The target is a phosphopantetheine-containing protein from Saccharomonospora.

Target sequence: MTMPDAGEKGSSDQIGKWLVQQVSAFSGVAAEQIDVTAPLSEYGLDSVSALAICAAIEDEYDIEIEPTLLWDVDTVSALVDSIVERLP

Starting binder: SRARKRRIRRLMIAAVIAYAKYGDAALAQRYIRETVRAAEQLPPSPVRERVRELFPRYLRIHPSLRAARSERELVERLIRIFLILRAIRRA

This is the structural model for those sequences.
């Protein structure tokens, strides 16, 4: 009966919230309207935005990701999983 | 310093967004100049020269970047800039 450890910085929930904010900022769609299971293409993100988000991910989480990651995963939920896999 | 490198990365991203996404060449040029000036504060190194010379050329405020007709070409240019950003972080 525990929340996934309260000490898990970079938990899936926190990463998802942070990513929703990035998608919101680059798409102009309100964060409340972003469905983490919907294809990111529904929000009009282009290659420039995808590059910027990848760079922001590397900067925020201190990890290295493929610059084309957003093309291989197409939802916030899938992107969260990819980031979690790369955390130390 | 880490703060200087992070500022350089942030300026580079701002330049990319200003030019490639919003078509604001004047703002992009300002960010490029600030990026180059910030990179001049780094000790001599290959990464310093990549920022000073290659980054402006890859972003090159060139009509074709904004008018790119091939997604492959656009992605290739953006990936080259991304690799410079990563090189700054690693340095």
């Amino acid at each position: 009966m525990t929340m996934p450890d309260a000490g898990e910085k970079g938990s899936s929930d926190q990463i998802g919230k942070w990513l929703v904010q990035q998608v919101s900022a680059f798409s102009g769609v309100a964060a409340e309207q972003i469905d983490v299971t919907a294809p990111l293409s529904e929000y009009g993100l282009d290659s420039v935005s995808a590059l910027a988000i990848c760079a922001a991910i590397e900067d925020e989480y201190d990890i290295e990701i493929e610059p084309t990651l957003l093309w291989d995963v197409d939802t916030v939920s899938a992107l969260v999983d990819s980031i979690v896999e790369r955390l130390p | 310093s880490r703060a200087r490198k992070r500022r350089i990365r942030r300026l580079m991203i701002a330049a990319v967004i200003a030019y490639a996404k919003y078509g604001d060449a004047a703002l992009a040029q300002r960010y490029i100049r600030e990026t180059v000036r910030a990179a001049e504060q780094l000790p001599p190194s290959p990464v310093r020269e990549r920022v000073r010379e290659l980054f402006p050329r890859y972003l090159r405020i060139h009509p074709s970047l904004r008018a790119a007709r091939s997604e492959r070409e656009l992605v290739e240019r953006l990936i080259r800039i991304f690799l410079i950003l990563r090189a700054i972080r690693r340095a």

All structures and outcomes here come from computed models of the complex, not from measurements.

## Variant 1

The binder takes Arg10Glu, Val75Ile and Arg77Lys. Arg10, on helix 1, forms a salt bridge with target Asp59. On helix 4, Val75 grazes target Ser47 and Trp71, while Arg77 has no consistent partner.

This variant underperforms the start in silico, so the start remains the parent sequence. No reliable binding mode emerges. Repulsion between Glu10 and target Asp59 is plausible, though the three changes cannot be separated.

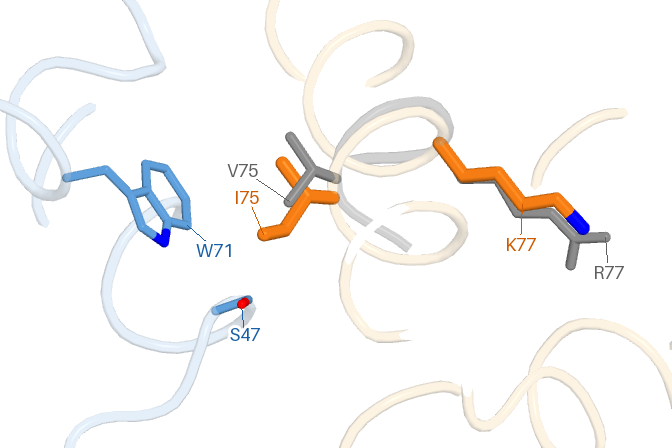
Val75Ile and Arg77Lys, with old side chains in gray, new ones in orange, and target Ser47 and Trp71 in blue. These views use one predicted model apiece and draw its polar contacts as dashes; the text follows the consensus of the predictions, so the two can differ.

## Variant 2

Val36Arg alters a helix 2 residue with no regular target contact. Phe82Ile replaces a helix 4 ring lying against target Leu51, Cys54, Ala55, Glu58 and Pro67.

The pair outperforms the parent sequence in silico and is carried forward. Arg36 finds no partner and Ile82 only brushes the ring's old neighbors, but binder Ile13 and Val75 now meet target Asp59 and Leu51, respectively. The helices may settle differently, though neither change can be credited alone.

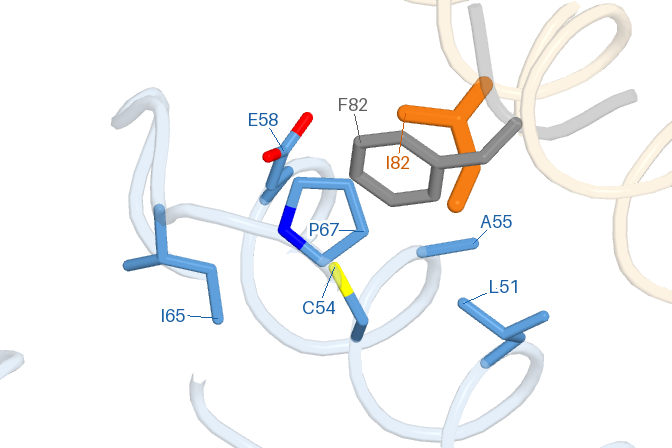
Phe82Ile with target Leu51, Cys54, Ala55, Glu58 and Pro67.

## Variant 3

Next come Arg6Met and Arg86Phe. Arg6, on helix 1, skims target Asp59 and Glu60. Arg86, on helix 4, pairs with target Glu58, leans on Glu64 and hydrogen-bonds to the Ile65 backbone.

In silico the variant underperforms by a wide margin and is dropped. It cannot be placed on the target with confidence, probably because hydrophobic side chains replace positive charges facing an acidic surface.

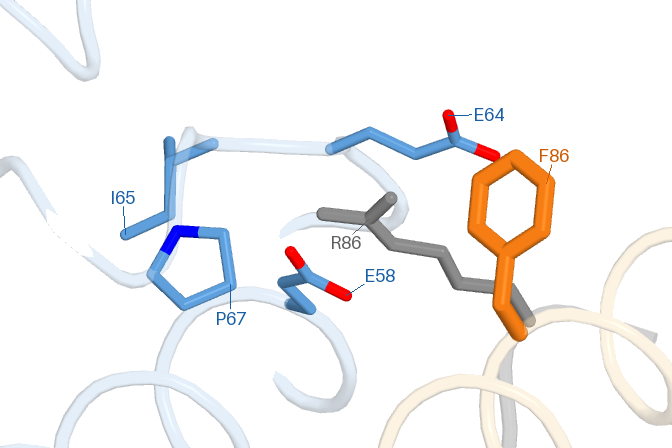
Arg86Phe, overlaid on the parent pose, with target Glu58, Glu64 and Ile65.

## Variant 4

Ile13Val shortens a helix 1 side chain resting on target Ala55 and Asp59.

It underperforms in silico, and Ile13 stays. Val13 scarcely reaches Ala55. The missing carbon seems to supply packing that new contacts elsewhere, such as binder Ile79 against target Pro67, do not replace.

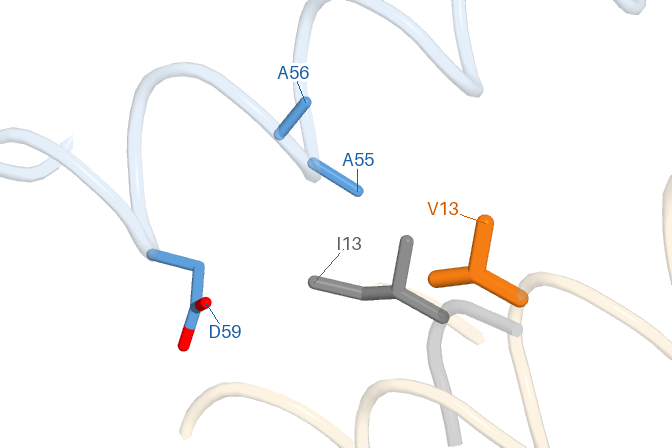
Ile13Val with target Ala55, Ala56 and Asp59.

## Variant 5

Leu78Lys changes a helix 4 residue seated against target Val48 and Leu51.

The result heavily underperforms the parent sequence in silico and is discarded. Lys78 keeps both neighbors and adds a hydrogen bond to target Ser47, but binder Leu74 and Val75 lose their hold on the same patch. One hydrogen bond probably cannot repay the cost of putting a charge among nonpolar groups.

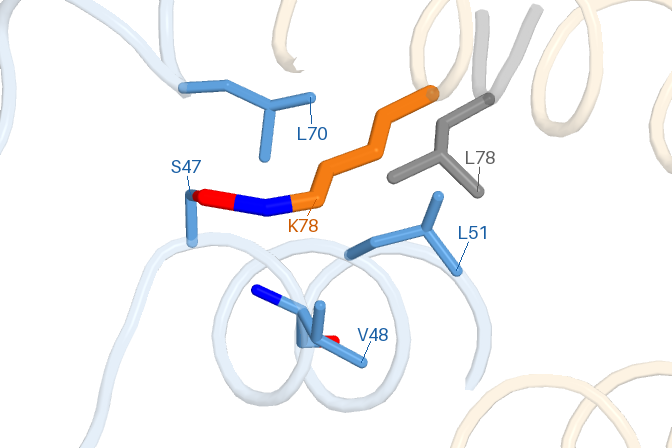
Leu78Lys, with the old binder overlaid on the new pose, beside target Ser47, Val48 and Leu51.

## Variant 6

This variant combines Lys21Glu, Arg86Lys and Arg89Leu. Lys21, on helix 1, touches target Phe26 and bonds to its backbone. Arg86 engages target Glu58, Glu64 and Ile65, while Arg89, a turn along, contacts target Asp62, the Ile63 backbone and Glu64.

The combination underperforms severely in silico and is not kept. Its placement is uncertain, but losing two positive charges and adding a negative one likely suits this acidic target poorly.

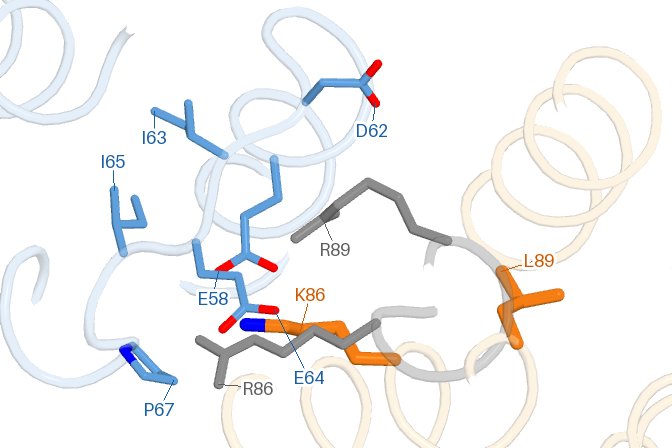
Arg86Lys and Arg89Leu, overlaid on the parent pose, with target Glu58, Asp62 and Glu64.

## Variant 7

Here the changes are Ile17Val, Arg60Glu and Ile82Phe. Ile17, on helix 1, lies against target Phe26. Arg60, on helix 3, has no lasting target contact, and Ile82 sits loosely over the patch around target Cys54.

In silico this greatly outperforms the parent sequence and replaces it. Val17 retains Phe26, Glu60 stays unengaged, and Phe82 again covers target Leu51, Cys54, Ala55, Glu58 and Pro67. Binder Ala20 gains target Val48, and Lys21 pairs with target Asp46. Fuller packing by the ring may help, but variant 2 improved while losing it, so its share is unresolved.

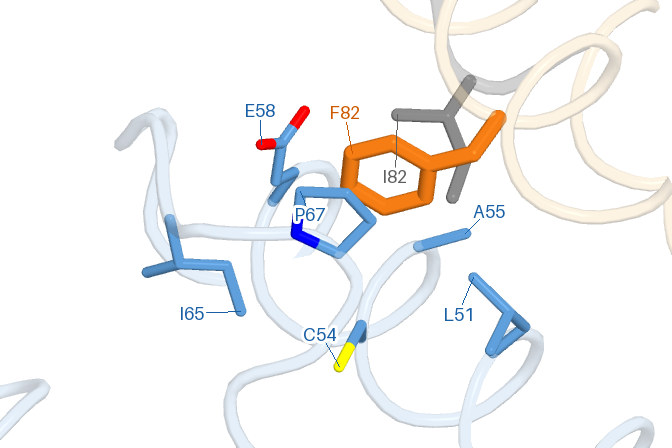
Ile82Phe with target Leu51, Cys54, Ala55, Glu58 and Pro67.

## Variant 8

Arg86Tyr alone replaces the arginine linking target Glu58, Glu64 and the Ile65 backbone.

Tyrosine underperforms sharply in silico, so arginine remains. Tyr86 touches and hydrogen-bonds to Glu64 but loses the Glu58 salt bridge and the backbone bond. The site appears to favor a positive group able to donate several hydrogen bonds.

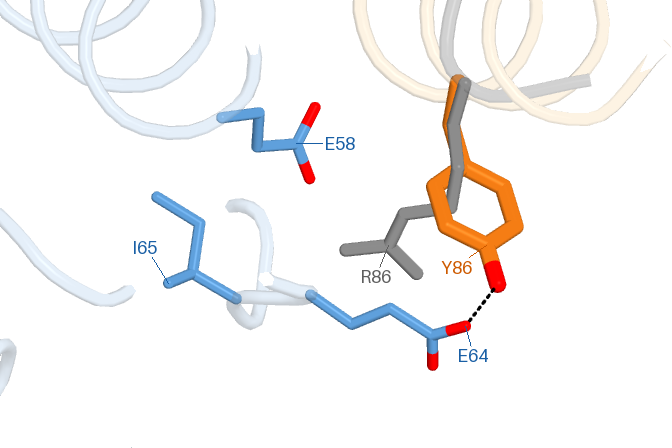
Arg86Tyr with target Glu58, Glu64 and Ile65.

## Variant 9

Arg9Asn changes a helix 1 residue that forms a salt bridge with target Asp59.

It outperforms in silico and joins the parent sequence. Asn9 hardly meets Asp59, but binder Arg10 and Arg86 gain salt bridges to target Glu60 and Glu64, respectively, while Arg89 gives up Glu64. With binder Arg6 and Arg10 already near Asp59, removing a third arginine may relieve crowding of like charges.

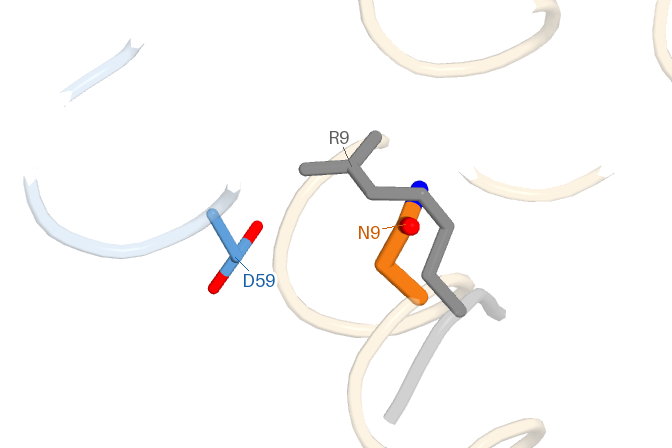
Arg9Asn with target Asp59.

## Variant 10

Arg10Glu now comes with Lys21Arg and Arg72Glu. Arg10 bridges target Asp59 and Glu60, and Lys21 contacts target Asp46, Val48 and Ser49. Arg72, on helix 4, has no stable partner.

The trio underperforms in silico and is set aside. Arg21 preserves the lysine's contacts and adds a bond to the target Phe26 backbone, whereas Glu10 puts an acid close to Asp59. That repulsion is the likeliest cause and fits variant 1, though neither variant isolates it.

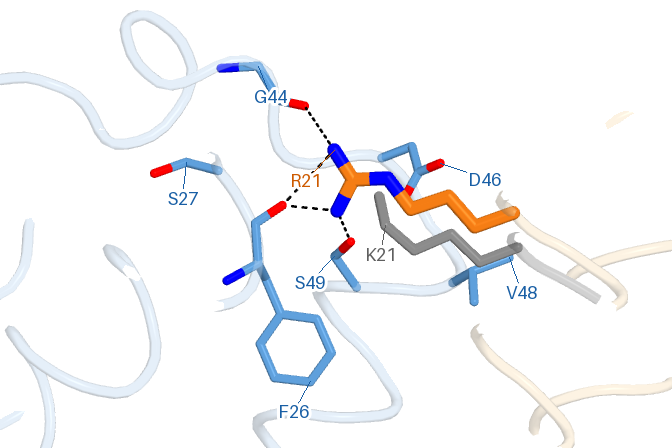
Lys21Arg with target Phe26, Asp46, Val48 and Ser49.

## Variant 11

Ala20Phe enlarges a helix 1 residue touching target Val48, and Phe82Tyr adds a hydroxyl to the ring over target Cys54, Ala55, Glu58 and Pro67.

Together they strongly underperform in silico, and neither is retained. Both positions keep their neighbors, and Tyr82 adds hydrogen bonds to target Glu58 and the Ile65 backbone, so their contacts do not explain the result. Binder Lys21 loses target Val48, perhaps crowded by Phe20.

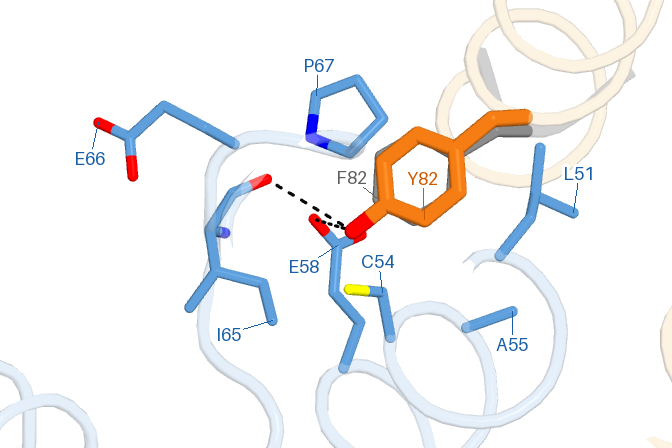
Phe82Tyr with target Cys54, Glu58, Ile65 and Pro67.

## Variant 12

Ala20Trp and Phe82Val alter the same positions, which face target Val48 and the Cys54 patch.

In silico the variant underperforms markedly, leaving the parent sequence in place. Trp20 meets Val48, binder Lys21 again loses it, and Val82 makes only glancing contacts. Excess bulk at 20, too little at 82, or both could be responsible.

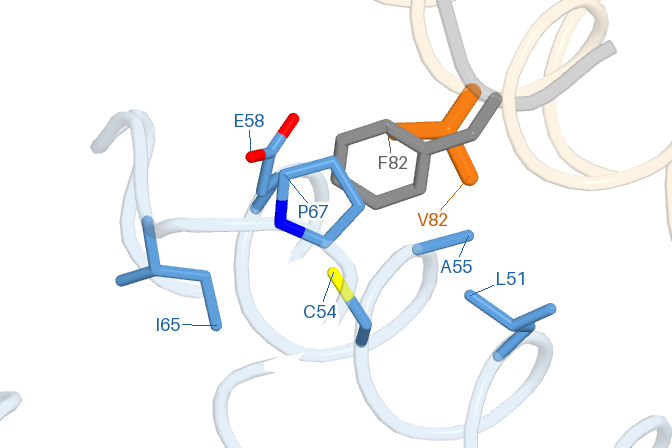
Phe82Val with target Leu51, Cys54, Ala55, Glu58 and Pro67.

## Variant 13

Arg89Ala trims a side chain that pairs with target Glu58 and Asp62 and hydrogen-bonds to the Ile63 backbone.

Alanine underperforms in silico, and Arg89 is kept. Ala89 makes no persistent contact, suggesting that the arginine's reach and charge contribute along this target loop.

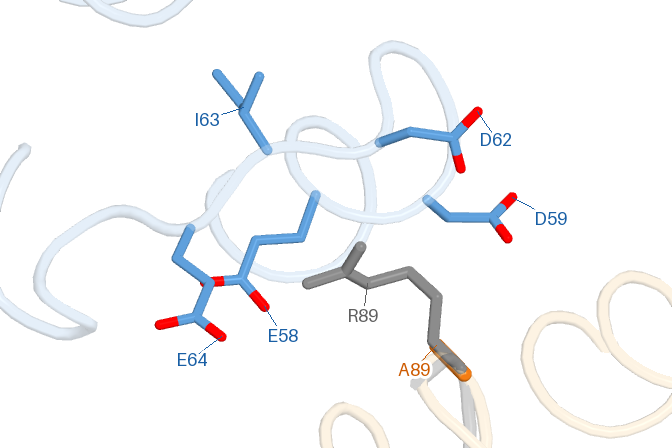
Arg89Ala with target Glu58, Asp62 and Ile63.

## Variant 14

Arg6Lys accompanies Glu34Gln. Arg6 engages both the side chain and backbone of target Asp59, close to the like charge of target Lys9. Glu34, on helix 2, has no regular target partner.

The variant ties roughly with the parent sequence in silico and is not adopted. Lys6 keeps the backbone bond and moves its salt bridge to target Asp62, possibly an even trade. Gln34 remains unengaged.

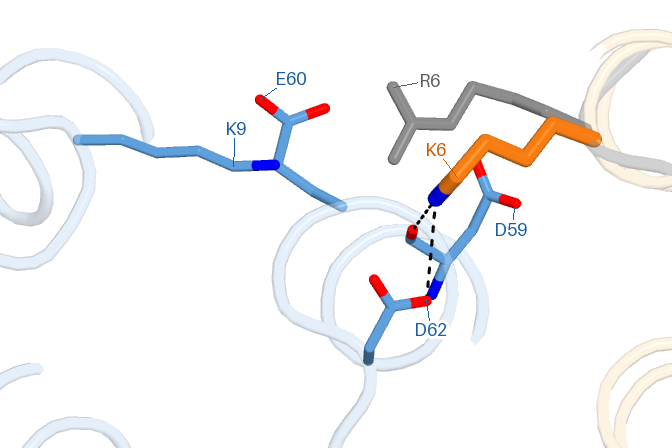
Arg6Lys with target Lys9, Asp59, Glu60 and Asp62.

## Variant 15

Arg6Lys now appears alone, at the same contact with target Asp59.

Performance in silico is about level, and the parent sequence stands. Lys6 still bonds to the Asp59 backbone near target Lys9 but forms no salt bridge, which suggests that a bridge here matters little.

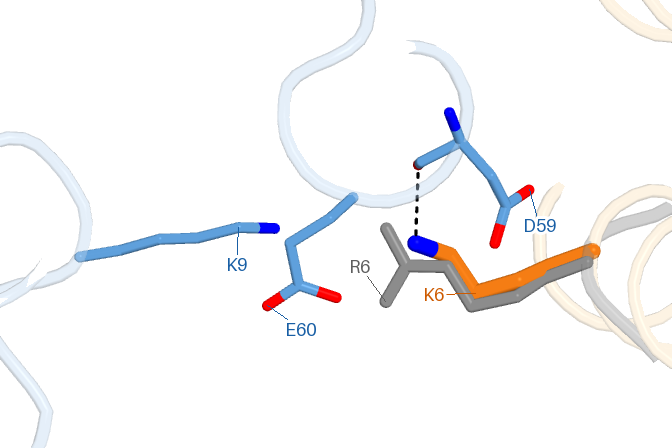
Arg6Lys with target Lys9, Asp59 and Glu60.

## Variant 16

Arg6Ala, Phe82Leu and Arg89Tyr change the residues facing, respectively, target Asp59, the Cys54 patch, and Glu58 with Asp62.

The set underperforms by a large margin in silico and is dropped. No dependable pose is predicted. Losing Arg89 probably contributes, as in variant 13, but the other changes may add to the cost.

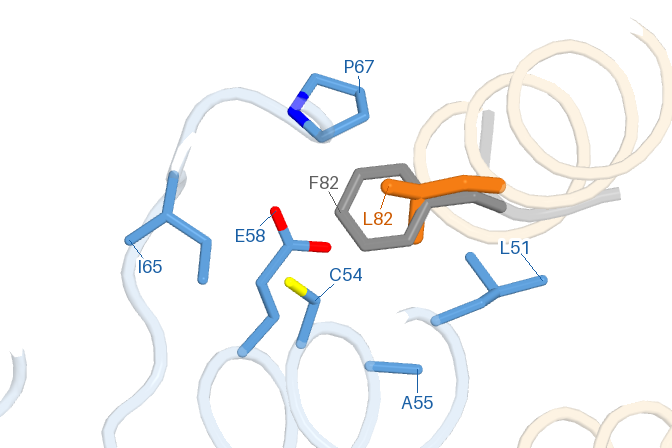
Phe82Leu with target Leu51, Cys54, Ala55, Glu58 and Pro67.

## The resulting design

Variant 9 is the best overall and far outperforms the start in silico, with a confidently predicted interface. It carries Arg9Asn, Ile17Val, Val36Arg and Arg60Glu.

Final sequence: SRARKRRINRLMIAAVVAYAKYGDAALAQRYIRETRRAAEQLPPSPVRERVRELFPRYLEIHPSLRAARSERELVERLIRIFLILRAIRRA

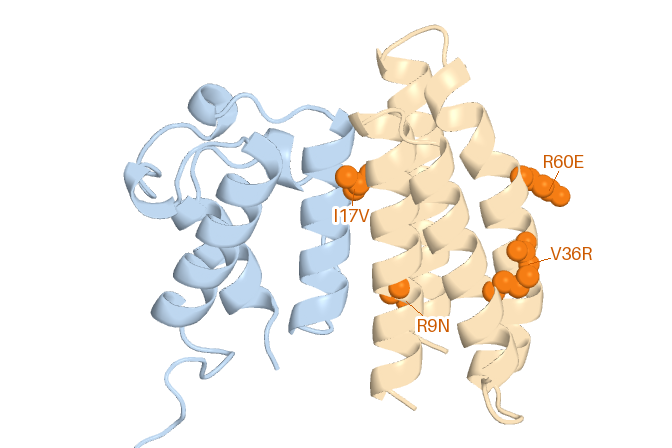
The final complex, with the target pale blue, the binder pale orange and side chains differing from the start as orange spheres.

The predictions favor a binder whose helices 1 and 4 present a nonpolar center edged with positive charge. In the center, they prefer isoleucine to valine at 13, against target Ala55, and leucine to lysine at 78, against target Val48 and Leu51. The best model also has Val17 on target Phe26, a small Ala20 on Val48 and Phe82 over the Cys54 patch, although these positions never change in isolation.

Around the edge, the clearest preferences are for Arg86 and Arg89, which reach target Glu58 and the loop from Asp62 to Ile65. Binder Arg10 and Lys21 meet further target acids, and position 6 accepts arginine or lysine. More positive charge is not always favored, since asparagine outperforms arginine at 9 in silico.

The models argue against a charge at 78, an aromatic ring at 86 and shortening 13 or 89. Less directly, they also disfavor acids at 10 or 21 and bulky rings at 20.